Student: The target is a ubiquitin-like domain-containing protein from Blautia.

Target sequence: MMGKILITLKVPSVEQKFDVLVPDFLPVKDVIPLMAEAVSELTRMMYVSSGAEVLCRDDPSEIFNGEYTLRDYGVADGEYLFLI

Starting minibinder: MKKYRVEMRLYRDKENGKYIYFLKGFLYDNKTGKLIEAFVTYSYEFDLEKLKKEVNDYFKKNYPDFESKLVN

Structure prediction before any mutation:
């Protein structure tokens, strides 16, 4: 898939994880709403977006800056990310 | 009533018997009810007082007049 990577998205607020295909070329601030919408659908609307989610690696030493892309952070296929 | 409030929510992740705990603070303007900013911190140990301190310390840098509470 051109410009997309497959990641495992861990969502602690619903205590679930999802394999999602996401664009690596868009700013994180634009990807987060896409992720939130997907999680809402997959949880049958149990997940409700706060509008203030952050994205980080599953060793959460680094909160992603919304102005950068997943490609800028070097996120690879198969990587785990937190949506919090 | 303080000018601002911080509502804190605690989350956890469990993987292979290992826990990570997140505390997320949501800063609101009490006059308007508007969400201004959120901040998240974490710990591999369940230490709620440490996590609360980190959230409070983050917000008091720019918003010294607030109260905070943990919500479910």
């Amino acid at each position: 898939m051109m410009g997309k990577i497959l990641i495992t998205l861990k969502v602690p607020s619903v205590e679930q994880k999802f394999d999602v295909l996401v664009p690596d070329f868009l700013p994180v601030k634009d990807v987060i709403p896409l992720m939130a919408e997907a999680v809402s659908e997959l949880t049958r609307m149990m997940y409700v977006s706060s509008g203030a989610e952050v994205l980080c690696r599953d060793d959460p030493s680094e909160i992603f800056n919304g102005e950068y892309t997943l490609r800028d952070y070097g996120v690879a296929d198969g990587e785990y990310l937190f949506l919090i | 009533m303080k000018k601002y409030r911080v509502e804190m929510r605690l989350y956890r992740d469990k993987e292979n018997g290992k826990y990570i705990y997140f505390l997320k603070g949501f800063l609101y303007d009490n006059k308007t009810g508007k969400l201004i900013e959120a901040f998240v911190t974490y710990s591999y140990e369940f230490d709620l007082e440490k996590l609360k301190k980190e959230v409070n310390d983050y917000f008091k840098k720019n918003y010294p007049d607030f109260e905070s509470k943990l919500v479910n």

The structures and outcomes here are a model's predictions, plausible but never measured.

What happens with methionine in place of the binder's Tyr11 and aspartate in place of Phe26?

Tutor: This mutant scores above the start and becomes the baseline. Met11 keeps tyrosine's contacts with target Pro12 and Ser13 and adds Ile84. Asp26 gives up target Ser50 and only grazes Ala52. Binder Leu35 now meets Ala52 too, while binder Tyr44 loses its hydrogen bond to target Asp59. This mutant alone cannot tell us which swap matters.

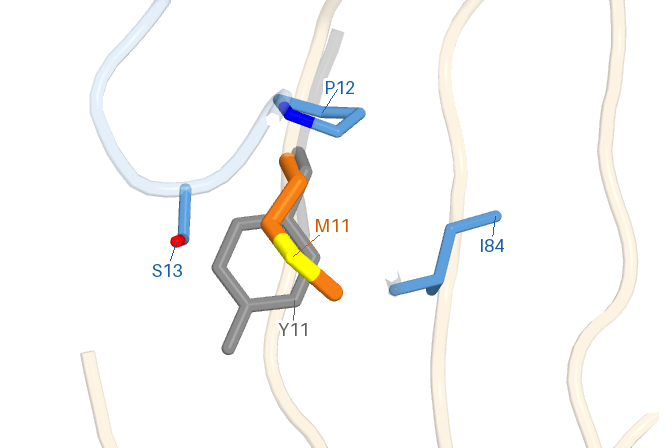
Methionine replaces Tyr11 near target Pro12, Ser13 and Ile84, with the old side chain gray, the new orange and the target blue. In every panel, a dashed line is a polar contact in that particular model; the text follows the consensus of the predictions, so the two can differ.

Student: And alanine in place of Arg12, with leucine in place of Phe22?

Tutor: Predicted binding is weaker, so both are dropped. Ala12 cannot form arginine's salt bridge with target Glu15. Leu22 still touches target Pro12, Pro60 and Phe82, but falls short of Ile84, which the aromatic ring reaches. Either loss could be responsible.

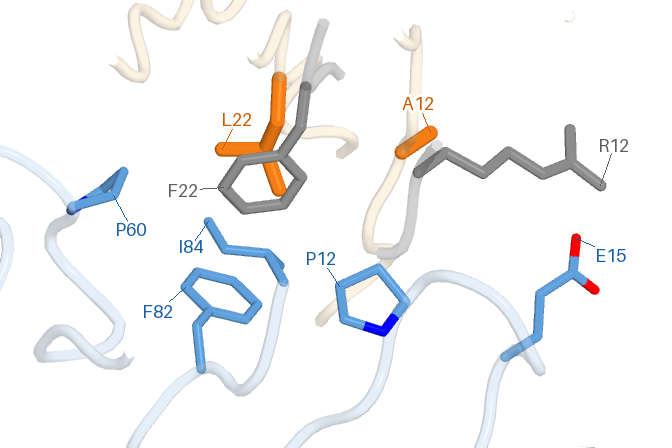
Ala12 and Leu22 with target Pro12, Glu15, Pro60, Phe82 and Ile84.

Student: What about tryptophan in place of Asp13?

Tutor: It is predicted to bind far more tightly and joins the baseline. Aspartate forms a salt bridge with target Lys10 and touches Phe82. Tryptophan lies against both, plus target Val11, Pro12, Glu15, Gln16 and Lys17. Even charged residues have greasy stretches of side chain, and covering this surface with a broad ring probably outweighs the lost charge pair.

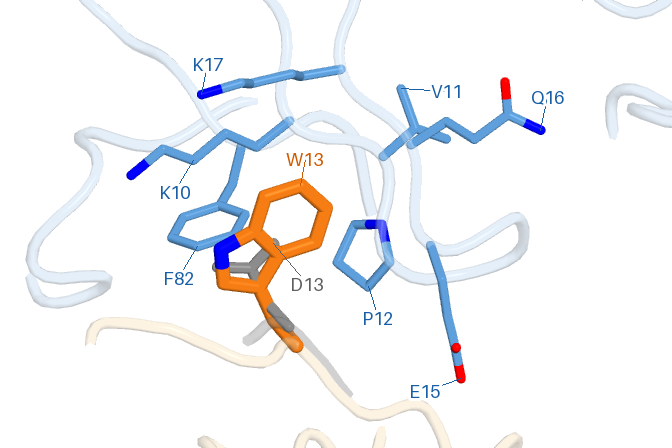
Trp13 with target Lys10, Val11, Pro12, Glu15, Gln16, Lys17 and Phe82.

Student: Leucine in place of Phe22, this time with glutamate in place of Val40?

Tutor: That scores far below the baseline. The model cannot place the binder reliably, so there are no new contacts to read. Phe22 and Val40 both meet target Ile84, with Val40 also against Ile63. Shrinking one and charging the other may undermine this hydrophobic patch.

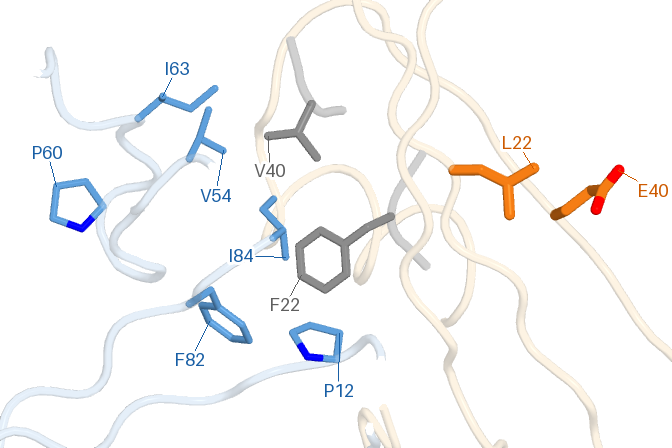
Leu22 and Glu40 with target Pro12, Val54, Pro60, Ile63, Phe82 and Ile84.

Student: How does asparagine in place of Arg12 fare, with tryptophan in place of Asp26?

Tutor: It is far inferior by the score. Asn12 loses the salt bridge to target Glu15. Trp26 rests against target Ser50 and hydrogen-bonds to it, but the binder's Met11, Leu35 and Val40 lose target Ile84, Ala52 and Ile63, respectively. The bulky ring may shift the binder, though the missing bridge could also explain the drop.

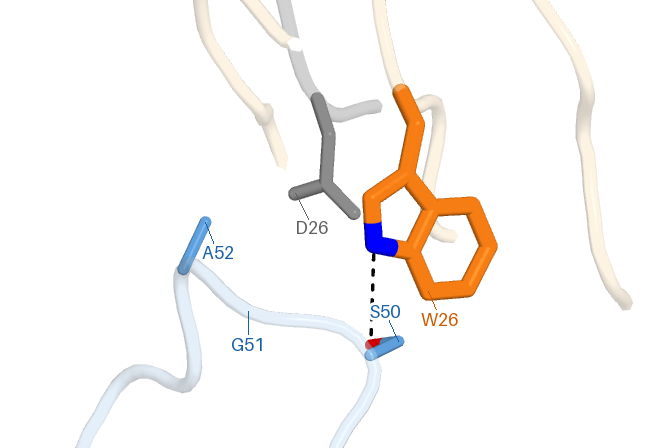
Tryptophan replaces Asp26 beside target Ser50, Gly51 and Ala52.

Student: Alanine in place of Ser68 and leucine in place of Val71?

Tutor: The pair is expected to help, and both swaps enter the baseline. Neither position has a steady contact with the target before or after, so the contacts do not explain the gain.

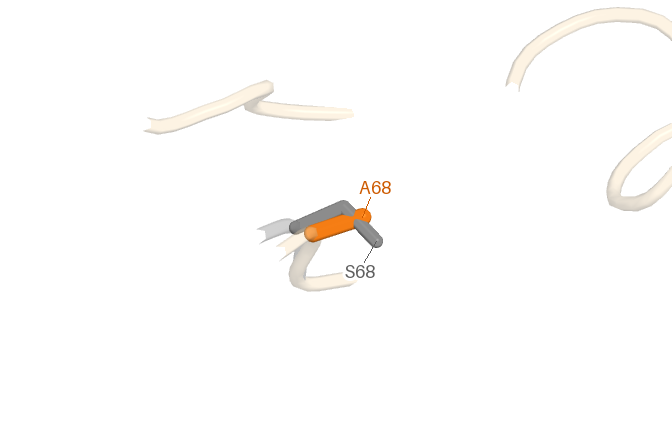
Alanine replaces Ser68, with no target residue close enough to draw.

Student: What does lysine in place of Glu45 do?

Tutor: The score is about level, so Glu45 stays. Neither side chain makes lasting contact with the target from this loop, which may be why reversing the charge matters so little.

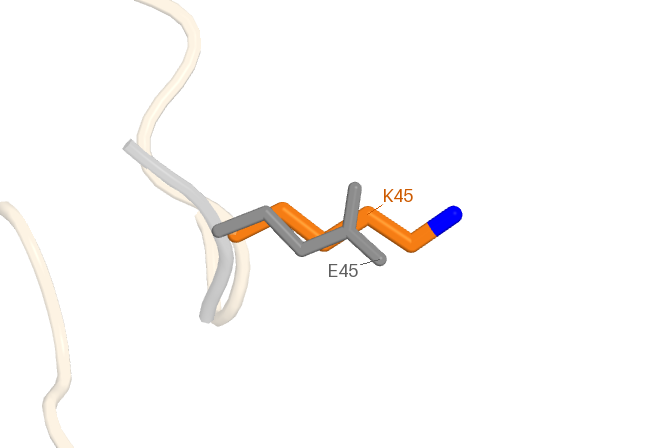
Lysine replaces Glu45, with no target residue near enough to show.

Student: Lysine in place of Arg12, along with serine in place of Trp13?

Tutor: Predicted binding is much weaker. Lys12 touches target Glu15 without forming the salt bridge, and Ser13 keeps only target Phe82 from tryptophan's broad footprint. The binder's own Glu15 gains a contact with target Lys10. Given the earlier gain from tryptophan, its removal is probably a major cause.

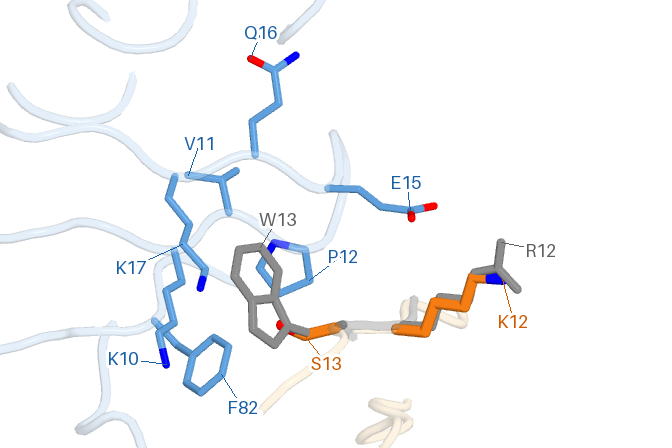
Lys12 and Ser13 with target Lys10 to Pro12, Glu15 to Lys17, and Phe82.

Student: And valine in place of Ile20, with lysine in place of Tyr42?

Tutor: They score roughly even with the baseline and are not kept. Val20 loses isoleucine's faint contacts with target Pro60 and Phe82. Lys42 lies against Pro60, as tyrosine does, and adds a hydrogen bond to the backbone of target Asp58. Binder Val40 trades target Ile63 for Pro60. Gains and losses may cancel.

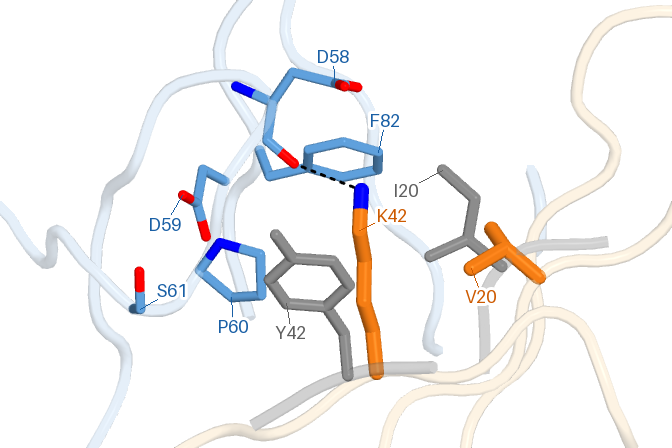
Val20 and Lys42 with target Asp58, Asp59, Pro60, Ser61 and Phe82.

Student: What if we restore tyrosine in place of Met11?

Tutor: Predicted binding is essentially unchanged, and Met11 stays. Tyrosine now meets the same target residues, Pro12, Ser13 and Ile84. This suggests that the first mutant's gain came mainly from aspartate in place of Phe26.

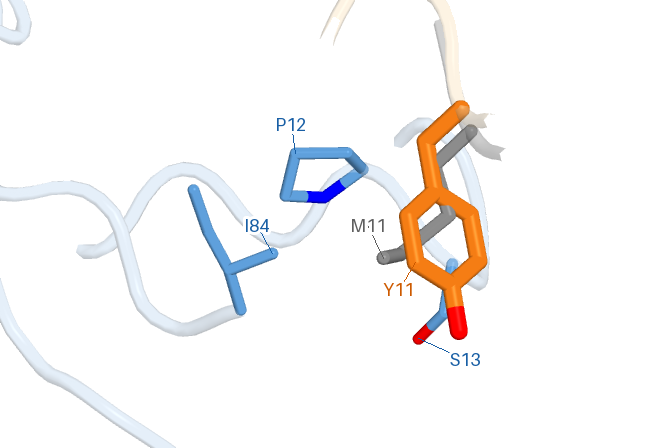
Tyrosine replaces Met11 beside target Pro12, Ser13 and Ile84.

Student: Then tyrosine in place of Met11 together with tyrosine in place of Asp26?

Tutor: That scores far below the baseline. Tyr26 contacts target Ser50 instead of Ala52, Tyr11 misses target Ile84, and binder Val40 loses target Ile63, although a couple of contacts appear elsewhere. Since Tyr11 alone is neutral, Tyr26 is the likely cause. As with phenylalanine and tryptophan, a ring here seems to seat the binder less well.

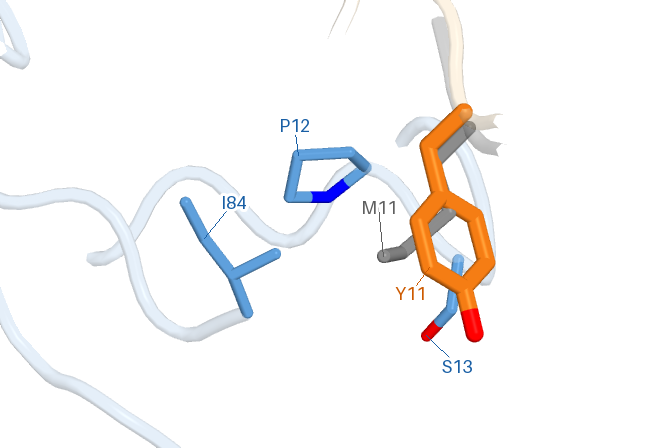
Tyr11 of the double mutant with target Pro12, Ser13 and Ile84.

Student: Isoleucine in place of both Leu35 and Val40?

Tutor: The pair is expected to hurt. Ile35 still meets target Ala52, and Ile40 still meets target Ile63 and Ile84. The partners are unchanged, so they offer no explanation, and neither swap can be singled out.

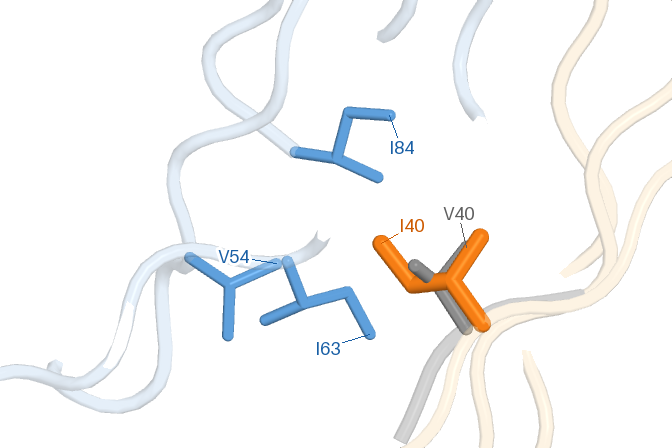
Isoleucine replaces Val40 near target Val54, Ile63 and Ile84.

Student: What about glutamate in place of Val40 by itself?

Tutor: It is inferior by the score. Glu40 keeps target Ile63 and Ile84 and adds Val54, but burying a charge among hydrophobic side chains is probably costly. Binder Met11 also loses Ile84, and Asp26 loses target Ala52. The drop is smaller than with Leu22 alongside, suggesting that Phe22 matters too.

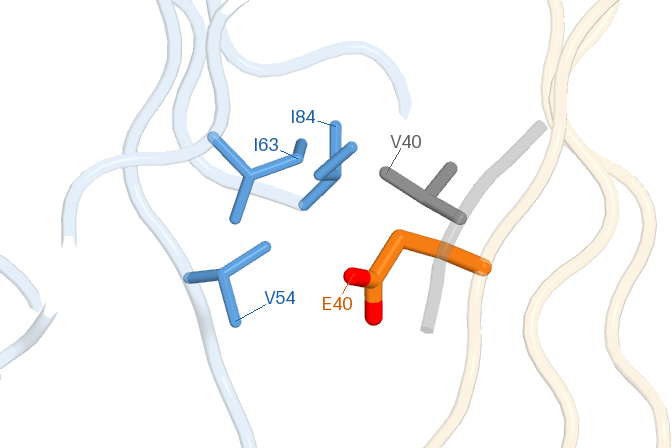
Glutamate replaces Val40 near target Val54, Ile63 and Ile84.

Student: Leucine in place of Lys24?

Tutor: That mutant is predicted to bind far more weakly. Lysine lays its carbon chain against target Val54 and Ile84 and hydrogen-bonds to the backbone of Ala52. Leucine keeps the hydrophobic contacts but has no polar tip, so the missing bond or charge likely explains the loss.

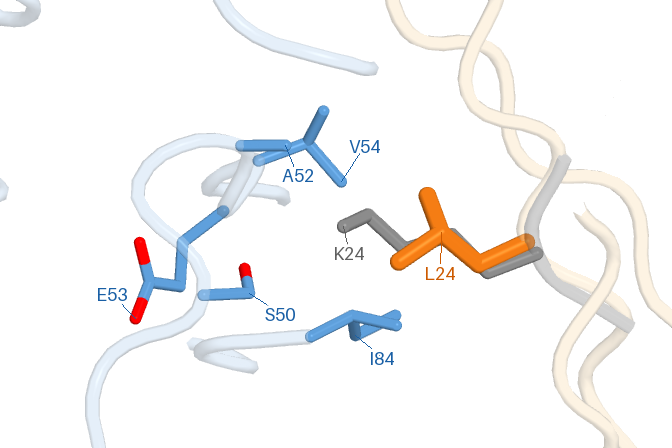
Leu24 with target Ser50, Ala52, Glu53, Val54 and Ile84.

Student: And glutamine in place of Lys24?

Tutor: It also scores far below the baseline. Glutamine keeps the hydrogen bond to target Ala52 but loses Val54 and Ile84, and binder Asp26 slips off Ala52. Each replacement preserves only part of lysine's role, so the site seems to need both the long chain and the polar tip. Charge may count too, since neither replacement has one.

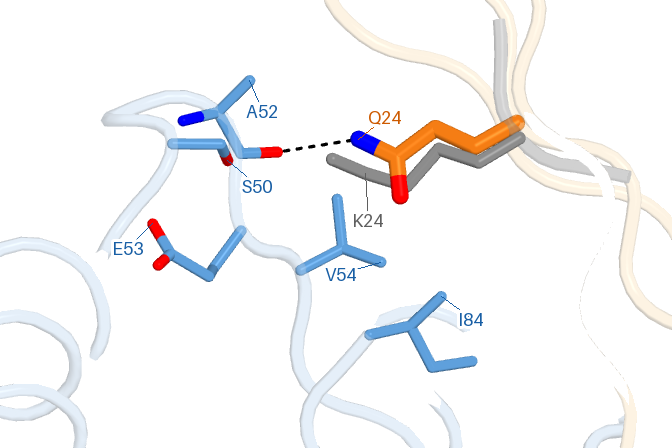
Gln24 with target Ser50, Ala52, Glu53, Val54 and Ile84.

Student: How does isoleucine in place of Met11 compare?

Tutor: Predicted binding is weaker. Ile11 holds target Pro12 but loses Ser13 and Ile84. Shorter and branched near the backbone, it probably lacks the reach that methionine and tyrosine share.

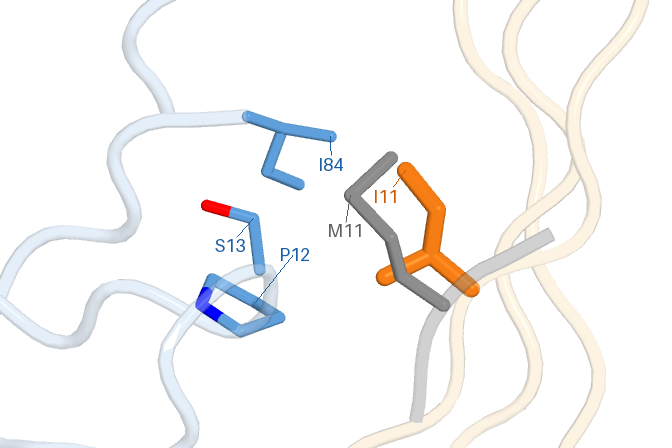
Isoleucine replaces Met11 beside target Pro12, Ser13 and Ile84.

Student: Lysine in place of Arg12, with glutamate in place of Asp26?

Tutor: The combination is expected to hurt badly. Lys12 only brushes target Pro12 and Glu15, with no salt bridge. Glu26 leaves target Ala52 to hydrogen-bond with Ser50, as binder Lys24 now also does, and binder Val40 loses target Ile63. Both swaps preserve charge, so shape and length probably matter, though their effects cannot be separated.

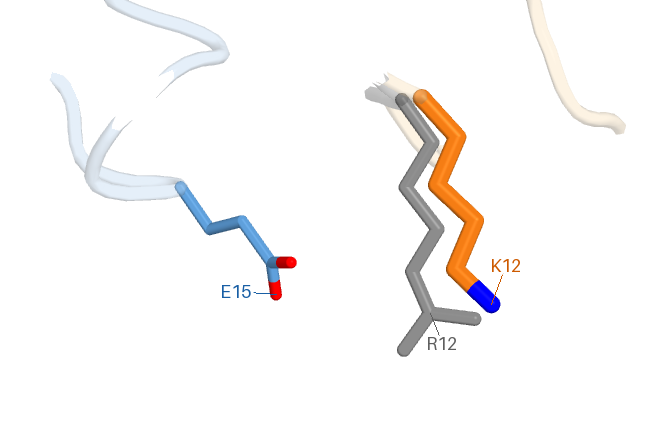
Lysine replaces Arg12 beside target Glu15.

Student: Glutamate in place of Asp26, with methionine in place of Tyr42?

Tutor: It is far inferior by the score. Glu26 stays against target Ala52 this time, but Met42 loses target Pro60 and merely skims Ser61. Binder Val40 again loses target Ile63. Losing the ring against proline may contribute, as may the longer acid.

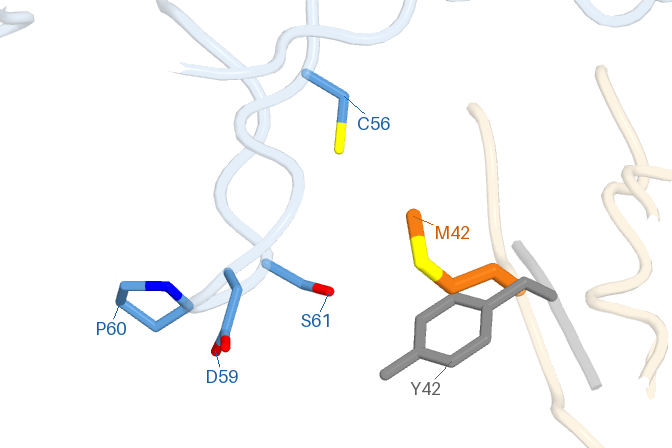
Methionine replaces Tyr42 near target Cys56, Asp59, Pro60 and Ser61.

Student: And isoleucine in place of Tyr42?

Tutor: Predicted binding is much weaker. Ile42 still touches target Pro60, but binder Phe22 no longer does, while binder Ile20 settles against target Phe82. The branched side chain may disturb the fit around the proline. A ring does not seem essential, since the mutant carrying Lys42 holds level.

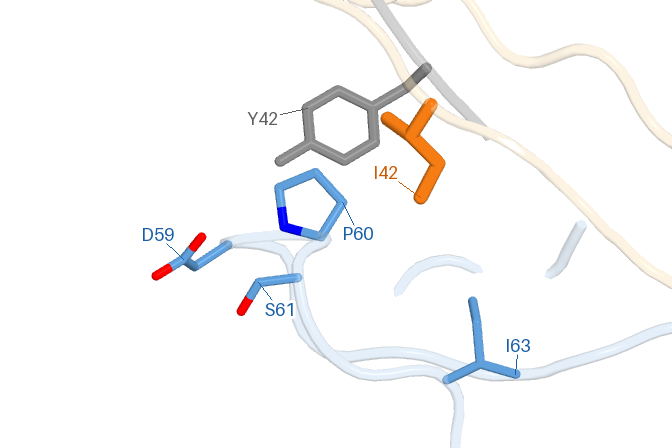
Isoleucine replaces Tyr42 near target Asp59, Pro60, Ser61 and Ile63.

Student: Which design is best overall?

Tutor: The baseline carrying Met11, Trp13, Asp26, Ala68 and Leu71. It scores far above the start, and its interface is modelled with confidence.

Final sequence: MKKYRVEMRLMRWKENGKYIYFLKGDLYDNKTGKLIEAFVTYSYEFDLEKLKKEVNDYFKKNYPDFEAKLLN

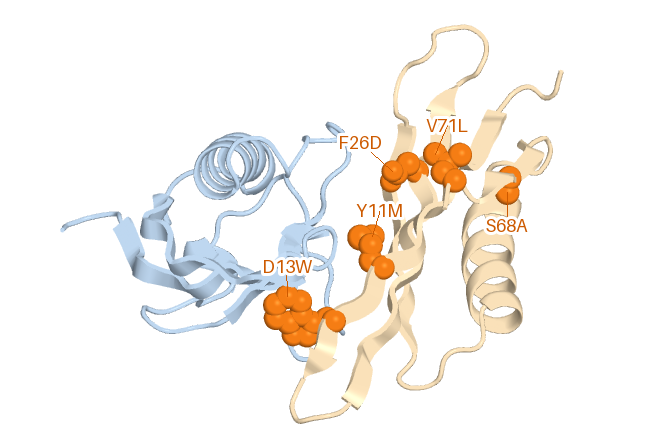
The final complex, with the target pale blue, the binder pale orange and side chains that differ from the start as orange spheres.

Student: What does this target want from a binder?

Tutor: The predictions favor broad hydrophobic coverage with a few well-placed polar groups. On the binder's first strand, that means tryptophan at 13 across the target surface around Lys10 and Phe82, and methionine or tyrosine at 11 reaching target Pro12, Ser13 and Ile84. Binder Arg12 pairs with target Glu15, and binder Glu15 with target Lys10. Every mutant lacking Arg12 scores lower, though each carries a second swap.

On the next strands, they favor phenylalanine at 22 between target Pro12, Pro60, Phe82 and Ile84, valine at 40 against Ile63 and Ile84, and tyrosine, or possibly lysine, at 42 against Pro60. Position 24 calls for lysine, which combines hydrophobic contact with a bond to the backbone of target Ala52. Small Asp26 and Leu35 sit against that same alanine.

They argue against rings at 26, a charge at 40, isoleucine at 11 or 42, and replacements that do only half of Lys24's job. Keeping a charge or adding a hydrogen bond does not ensure tighter predicted binding when neighboring contacts are lost.